Engineer: The target is small ribosomal subunit protein uS8c: MVTDNIADMLTRIRNANMVKHEIVEIPGTKMSKAIAEILKEEGFIENFETYTENSNQYLLLSLKYEGQSRERIINKIERVSKPGLRVYANSKTLPLVLNGLGIAIISTSKGVMTNRKAKSLGIGGEVLCYIW
The starting design is a 77-residue minibinder: GEAEIRRFVEEVLRENAGKSSSALFKIVFEAAKQKAKDEGIGNLSDFLKRALAPNARLMRARKEENEARARRGEPPQ

The predicted pose of the binder on its target:
């Protein structure tokens, strides 16, 4: 049975963010690394690194908080496309998250990217998640 | 234990003053990974989390101080 590795990653981030942990561990896959890179580029996480232990690959993500009160940078993560209920958008129907203040992560023929980048390339794809 | 890890991370950060937050995170990560290997630490994931969590707090403090120093016309730490 294939597990939903994207849902697992998002749940781990959501749980760690909720309790304000500094570091969250996520199983390393091509997809989880691609999502982590986007989160870093878009400013939702500070950093990440990968490592291998007992032939299993993992990511360590450094979560981002702001100010003395340590306000969360990530407010919400929503899984969109799931096994059994896939969600797609073409370049003209790509969602606008929080009027552009958040992002959608899209799996396209040219790779995993933000809705903004997919729109600029004129391509659509599978809408994986929203982050704001 | 944790005091030792903190001193280790502080030394690494001191030796690499002036580098970006992203570069320092990678440097601390690689140094901690090597230290765990050299000392035969059995739970690598736990050790790396413990090393990187204090590093994140220290780096936020250094960033705030460097921003203040820049406003005063002083070089970064």
């Amino acid at each position: 049975m294939v597990t939903d590795n994207i849902a697992d990653m998002l749940t781990r981030i959501r749980n760690a963010n909720m309790v304000k942990h500094e570091i969250v561990e996520i199983p390393g896959t091509k997809m989880s690394k691609a999502i982590a890179e986007i989160l870093k580029e878009e400013g939702f996480i500070e950093n990440f690194e990968t490592y291998t232990e007992n032939s299993n690959q993992y990511l360590l993500l450094s979560l981002k908080y702001e100010g003395q009160s340590r306000e969360r940078i990530i407010n919400k993560i929503e899984r969109v496309s799931k096994p059994g209920l896939r969600v797609y958008a073409n370049s003209k129907t790509l969602p606008l998250v929080l009027n552009g203040l958040g992002i959608a992560i899209i799996s396209t023929s040219k790779g995993v990217m933000t809705n903004r980048k997919a729109k600029s390339l004129g391509i659509g794809g599978e809408v994986l998640c929203y982050i704001w | 234990g944790e005091a030792e890890i903190r001193r280790f991370v502080e030394e690494v950060l001191r030796e690499n003053a002036g580098k970006s937050s992203s570069a320092l995170f990678k440097i601390v990560f690689e140094a901690a990974k090597q230290k765990a290997k050299d000392e035969g630490i059995g739970n690598l994931s736990d050790f790396l989390k413990r090393a990187l969590a204090p590093n994140a707090r220290l780096m936020r403090a250094r960033k705030e101080e460097n921003e203040a120093r820049a406003r005063r016309g002083e070089p970064p730490q």
How does it sit?

Analyst: Its second and third helices lie against the target's strands. Binder Phe25, Phe29, Leu48 and Leu52 cover a patch including target Ile23, Phe48, Tyr51 and Leu60, with polar contacts around the edge. All structures and effects here come from comparing computed models, not from measurement.

Engineer: What does the binder mutation p.Phe29Tyr do? Phe29 rests on target Glu49, Tyr51 and Leu60.

Analyst: Predicted binding is weaker, with no reliable pose. The added hydroxyl may be hard to bury there.

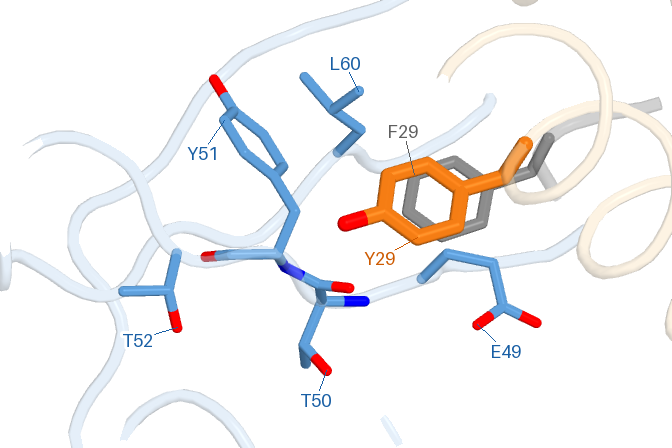
p.Phe29Tyr overlaid on the earlier pose near target Glu49, Tyr51 and Leu60, with the old side chain gray, the new orange and target residues blue. These views use one predicted model apiece and draw its polar contacts as dashes; a bond that most other predictions lack is treated as absent in the text.

Engineer: And p.Lys33Arg? Lys33 only grazes target Tyr51.

Analyst: The prediction is essentially unchanged, so lysine stays. Arginine also just brushes Tyr51, suggesting a peripheral position.

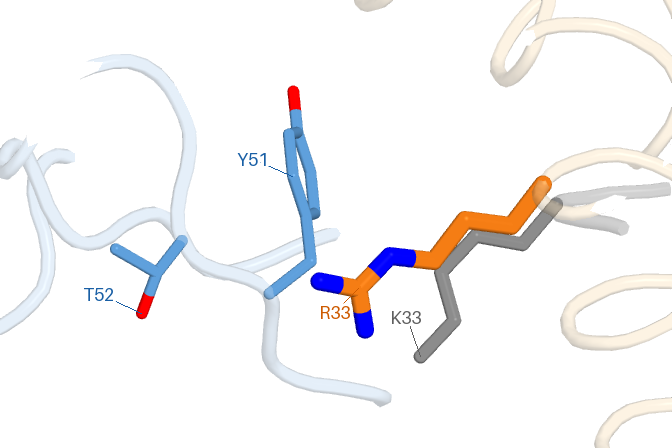
p.Lys33Arg near target Tyr51 and Thr52.

Engineer: Phe25 lies against target Asn47, Phe48, Glu49 and Ser62. What about p.Phe25Met?

Analyst: It comes out behind in the prediction, and its placement is uncertain. Flexible methionine probably cannot replace the ring's broad, flat contact.

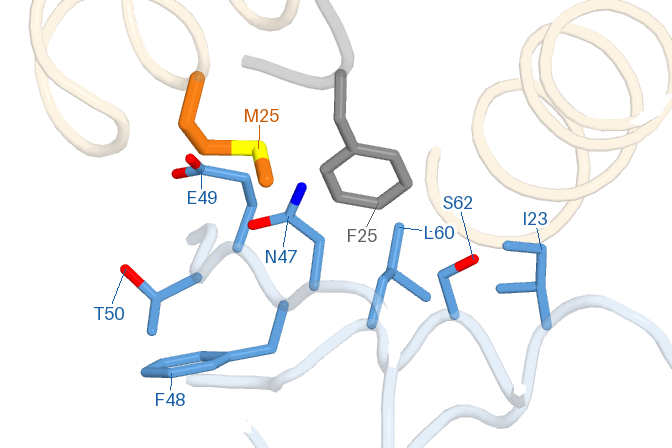
p.Phe25Met overlaid on the earlier pose near target Asn47, Phe48, Glu49 and Ser62.

Engineer: How about p.Lys49Ala? Lys49 leans on target Ile23 and Leu60.

Analyst: That is predicted to diminish binding, and no dependable pose emerges. Lysine's long carbon chain likely supplies hydrophobic contact beyond alanine's reach.

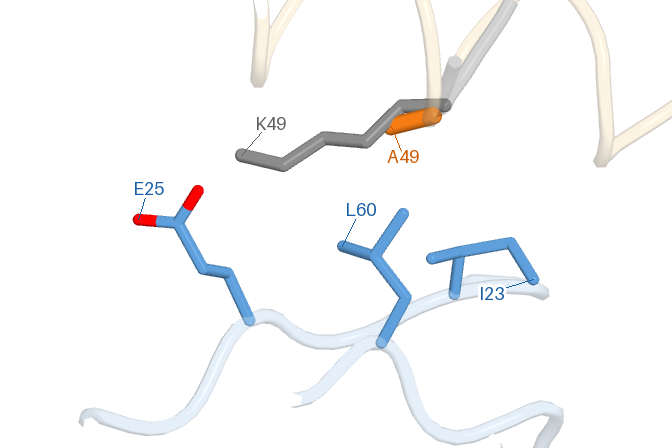
p.Lys49Ala near target Ile23, Glu25 and Leu60.

Engineer: Leu48 touches target Tyr51 and Leu60. What happens with p.Leu48Lys?

Analyst: Predicted binding weakens, again without a trustworthy pose. Burying a charge against those residues is probably costly. The starting design remains the incumbent, our best so far.

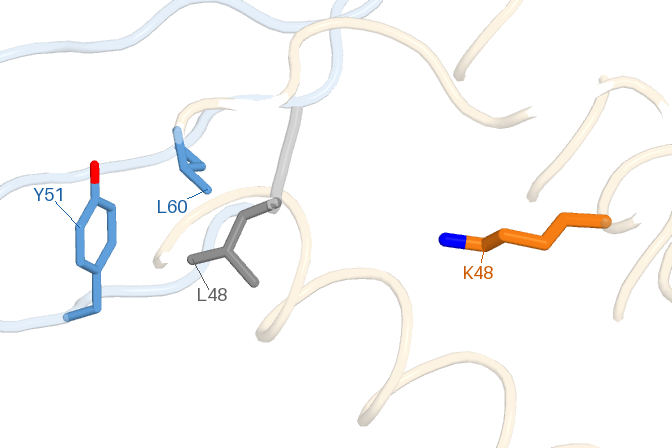
p.Leu48Lys overlaid on the earlier pose near target Tyr51 and Leu60.

Engineer: And p.Ser22Asp? Ser22 hydrogen-bonds to target Lys40 and Asn47.

Analyst: This variant comes out ahead in the prediction and becomes the incumbent. Aspartate keeps the Asn47 bond and forms a salt bridge with Lys40. That charge pairing plausibly outweighs binder Lys26's lost packing against target Glu49.

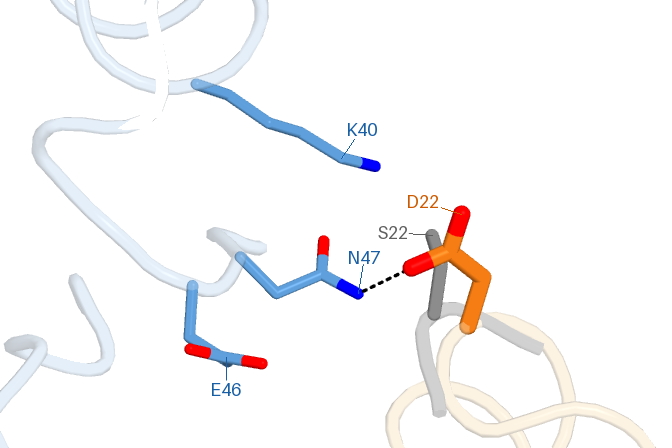
p.Ser22Asp near target Lys40, Glu46 and Asn47.

Engineer: Binder Lys63 sits near a like charge, target Lys64. What does p.Lys63Arg do?

Analyst: Predicted binding is stronger, so it is carried forward. Arginine remains near Lys64, now packing against it, but also forms a salt bridge with target Glu46 and a hydrogen bond to the backbone of target Tyr65. Its broad guanidinium group probably bridges partners that lysine misses.

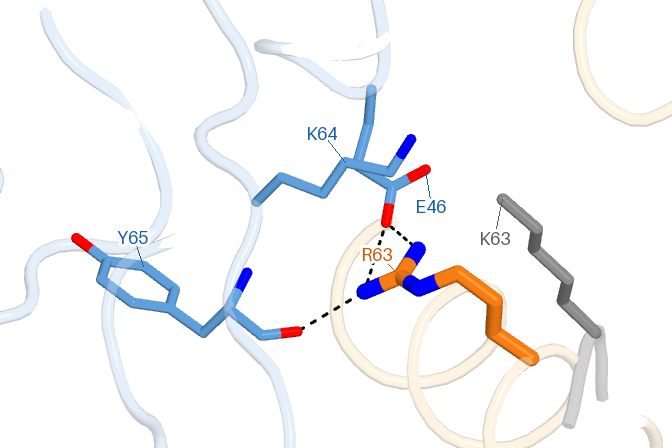
p.Lys63Arg near target Glu46, Lys64 and Tyr65.

Engineer: In the incumbent, Ser45 hydrogen-bonds to target Glu25. What about p.Ser45His?

Analyst: It falls behind in the prediction. Histidine presses against target Glu25 and Tyr51 but loses the hydrogen bond, apparently a poor trade.

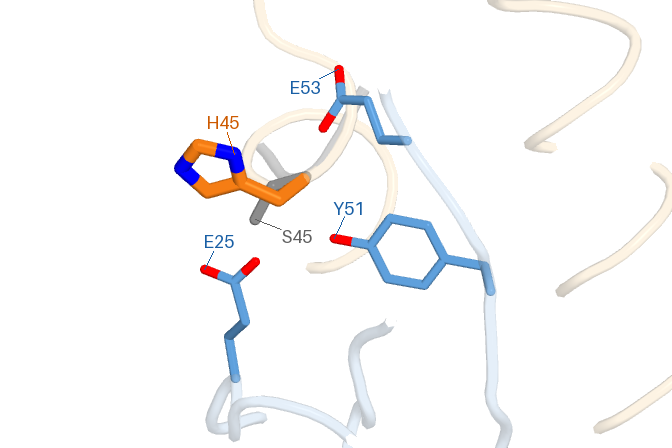
p.Ser45His near target Glu25, Tyr51 and Glu53.

Engineer: How does p.Leu48Glu fare, replacing the leucine against target Tyr51 and Leu60?

Analyst: Predicted binding is far weaker, and the pose is unresolved. As with lysine, a buried charge is the likely problem, perhaps worsened by the target's nearby glutamates.

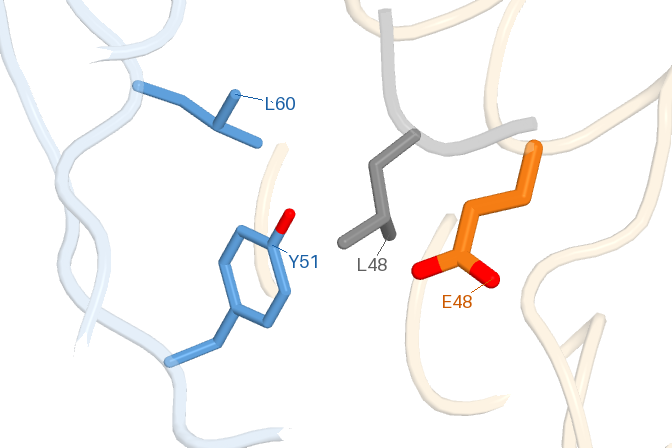
p.Leu48Glu overlaid on the earlier pose near target Tyr51 and Leu60.

Engineer: And p.Phe25Trp, at the ring covering target Asn47, Phe48, Glu49 and Ser62?

Analyst: It is predicted to diminish binding. Tryptophan keeps those contacts, reaches target Ile23 and hydrogen-bonds to target Phe48's backbone, so the contacts don't explain the loss. With methionine also behind, the site may fit phenylalanine's shape closely.

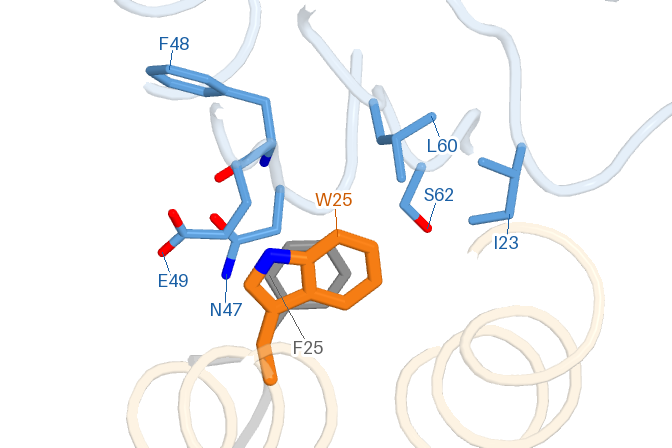
p.Phe25Trp near target Ile23, Asn47, Phe48, Glu49 and Ser62.

Engineer: What about p.Leu48Phe, where leucine meets target Tyr51 and Leu60?

Analyst: This is predicted to boost binding and joins the incumbent. Phenylalanine keeps both partners, probably covering them more fully while staying nonpolar. Binder Phe29 trades target Tyr51 for Thr50 and Leu60, and binder Met59 gains contact with target Glu46.

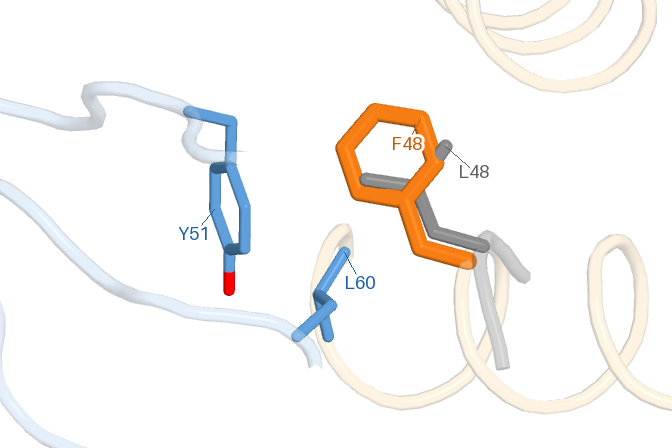
p.Leu48Phe near target Tyr51 and Leu60.

Engineer: Leu44 rests against target Tyr51 and Glu53. What does p.Leu44Gln do?

Analyst: It comes out far behind in the prediction. Glutamine keeps Glu53 but loses Tyr51. A polar amide probably suits this edge less well than a hydrophobic side chain.

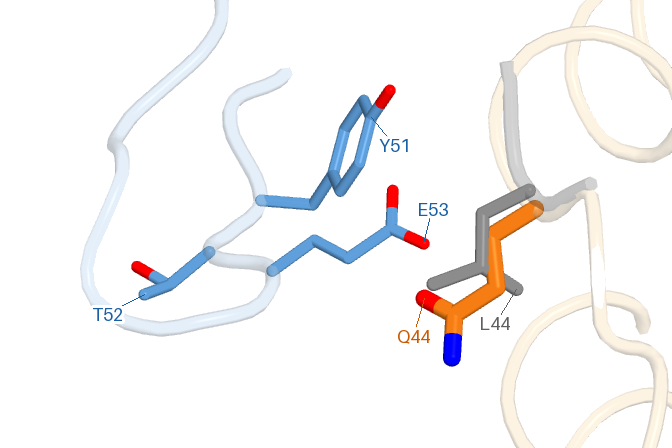
p.Leu44Gln near target Tyr51, Thr52 and Glu53.

Engineer: And p.Ala51Val? Binder Ala51 makes no lasting target contact.

Analyst: Predicted binding is weaker. Valine makes none either, while binder Arg57 gains target Glu22 and binder Met59 loses target Glu46. The cause is unclear, though branched valine generally suits helices less than alanine.

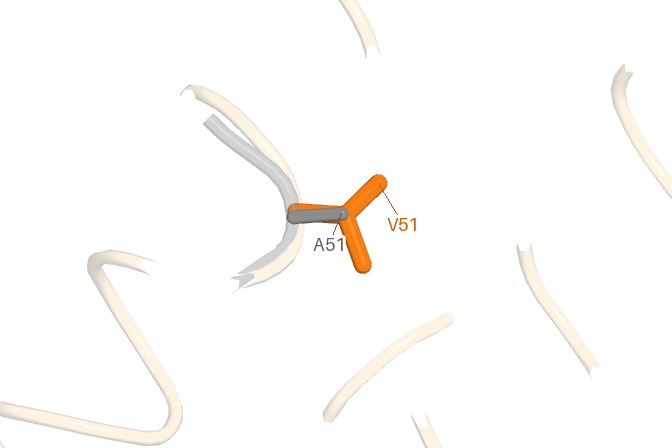
p.Ala51Val, with no target residue close enough to draw.

Engineer: Ala56 sits against target Glu22. How about p.Ala56Ser?

Analyst: Predicted binding drops sharply. Serine keeps that contact and hydrogen-bonds to target Ser62, but binder Asp22 loses its salt bridge with target Lys40. The new bond may nudge the binder into a poorer position.

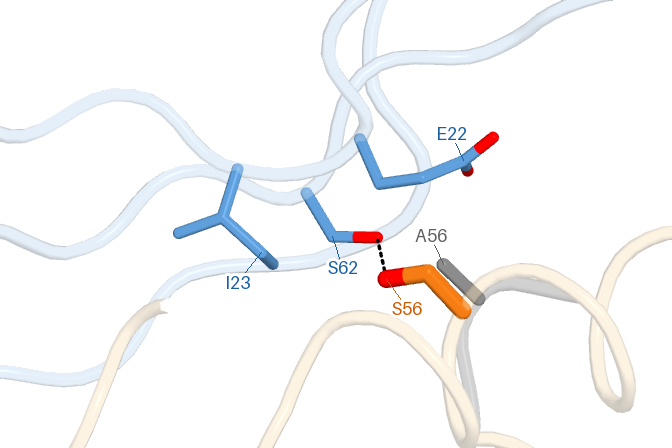
p.Ala56Ser near target Glu22, Ile23 and Ser62.

Engineer: Leu52 covers target Ile23 and Leu60. What happens with p.Leu52Phe?

Analyst: The variant comes out behind in the prediction. Phenylalanine touches both, but binder Ala53 loses target Glu22, and binder Phe29 shifts from target Thr50 to Tyr51. The larger ring may crowd this spot.

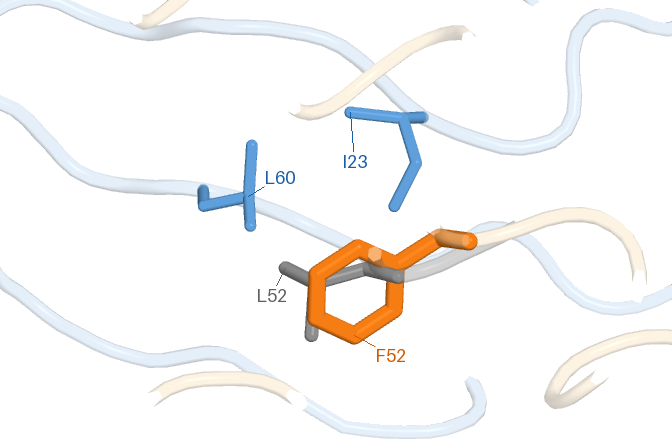
p.Leu52Phe near target Ile23 and Leu60.

Engineer: What about the reversion p.Arg63Lys? Arg63 engages target Glu46, Lys64 and the Tyr65 backbone.

Analyst: Predicted binding is much weaker, so arginine stays. Lysine holds no stable target contact, and binder Met59 also loses Glu46. This supports the idea that positive charge alone is insufficient here.

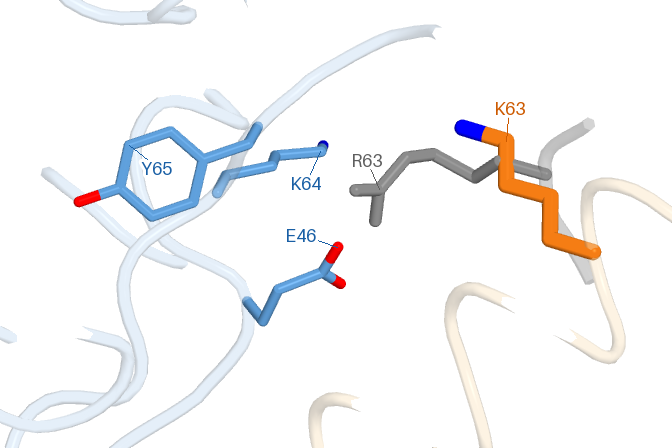
p.Arg63Lys near target Glu46, Lys64 and Tyr65.

Engineer: And p.Pro54Val? Pro54, in the third helix, has no persistent target contact.

Analyst: It comes out ahead in the prediction and is kept. Valine makes no lasting contact either. Binder Arg57 gains target Glu22, while binder Leu44, Met59 and Arg60 lose target Tyr51, Glu46 and Tyr65, respectively. These shifts don't explain the gain, but replacing proline restores a backbone hydrogen-bond donor and may steady the helix.

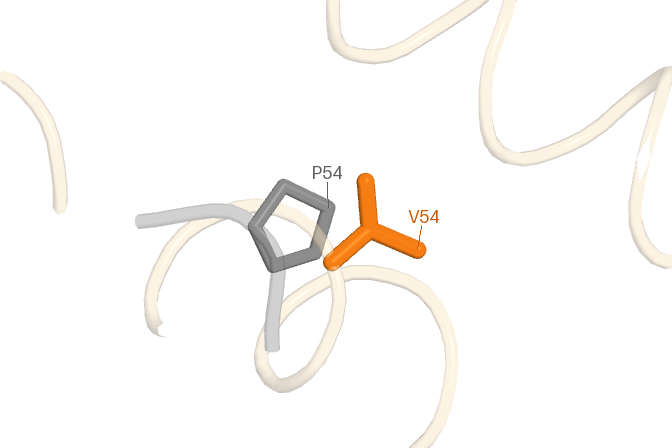
p.Pro54Val, with no target residue close enough to draw.

Engineer: Which design is best overall?

Analyst: The one carrying p.Ser22Asp/p.Leu48Phe/p.Pro54Val/p.Lys63Arg. Its predicted binding is far stronger than the starting design's, and its interface is modelled with confidence.
Final sequence: GEAEIRRFVEEVLRENAGKSSDALFKIVFEAAKQKAKDEGIGNLSDFFKRALAVNARLMRARREENEARARRGEPPQ

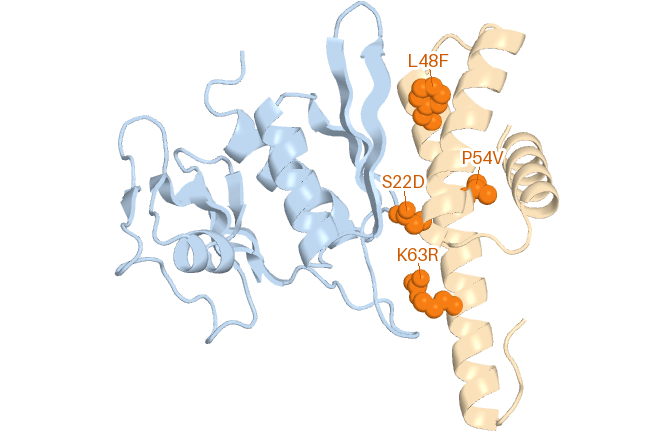
The final complex, with the target pale blue, the binder pale orange and side chains that differ from the start as orange spheres.

Engineer: So what does this target want from a binder?

Analyst: The predictions favor a closely fitted nonpolar center. That means binder Phe25 over target residues 47 to 49, Phe29 and Phe48 against target Tyr51 and Leu60, and Leu52 against target Ile23 and Leu60. Beside these, they favor leucine at binder position 44, a long side chain at 49 and alanine at 56.

Around the rim, they favor matched polar partners: binder Asp22 with target Lys40 and Asn47, binder Ser45 with target Glu25, and binder Arg63 with target Glu46. Binder Lys26 and Arg60 also pair with target Glu49 and Glu22, though neither is varied here. Away from the target, alanine is preferred to valine at binder position 51, and valine to proline at 54.

They disfavor charge at binder position 48, added polar groups at 29, 44 and 56, and larger side chains at 25, 45 and 52, even when the replacement adds a contact.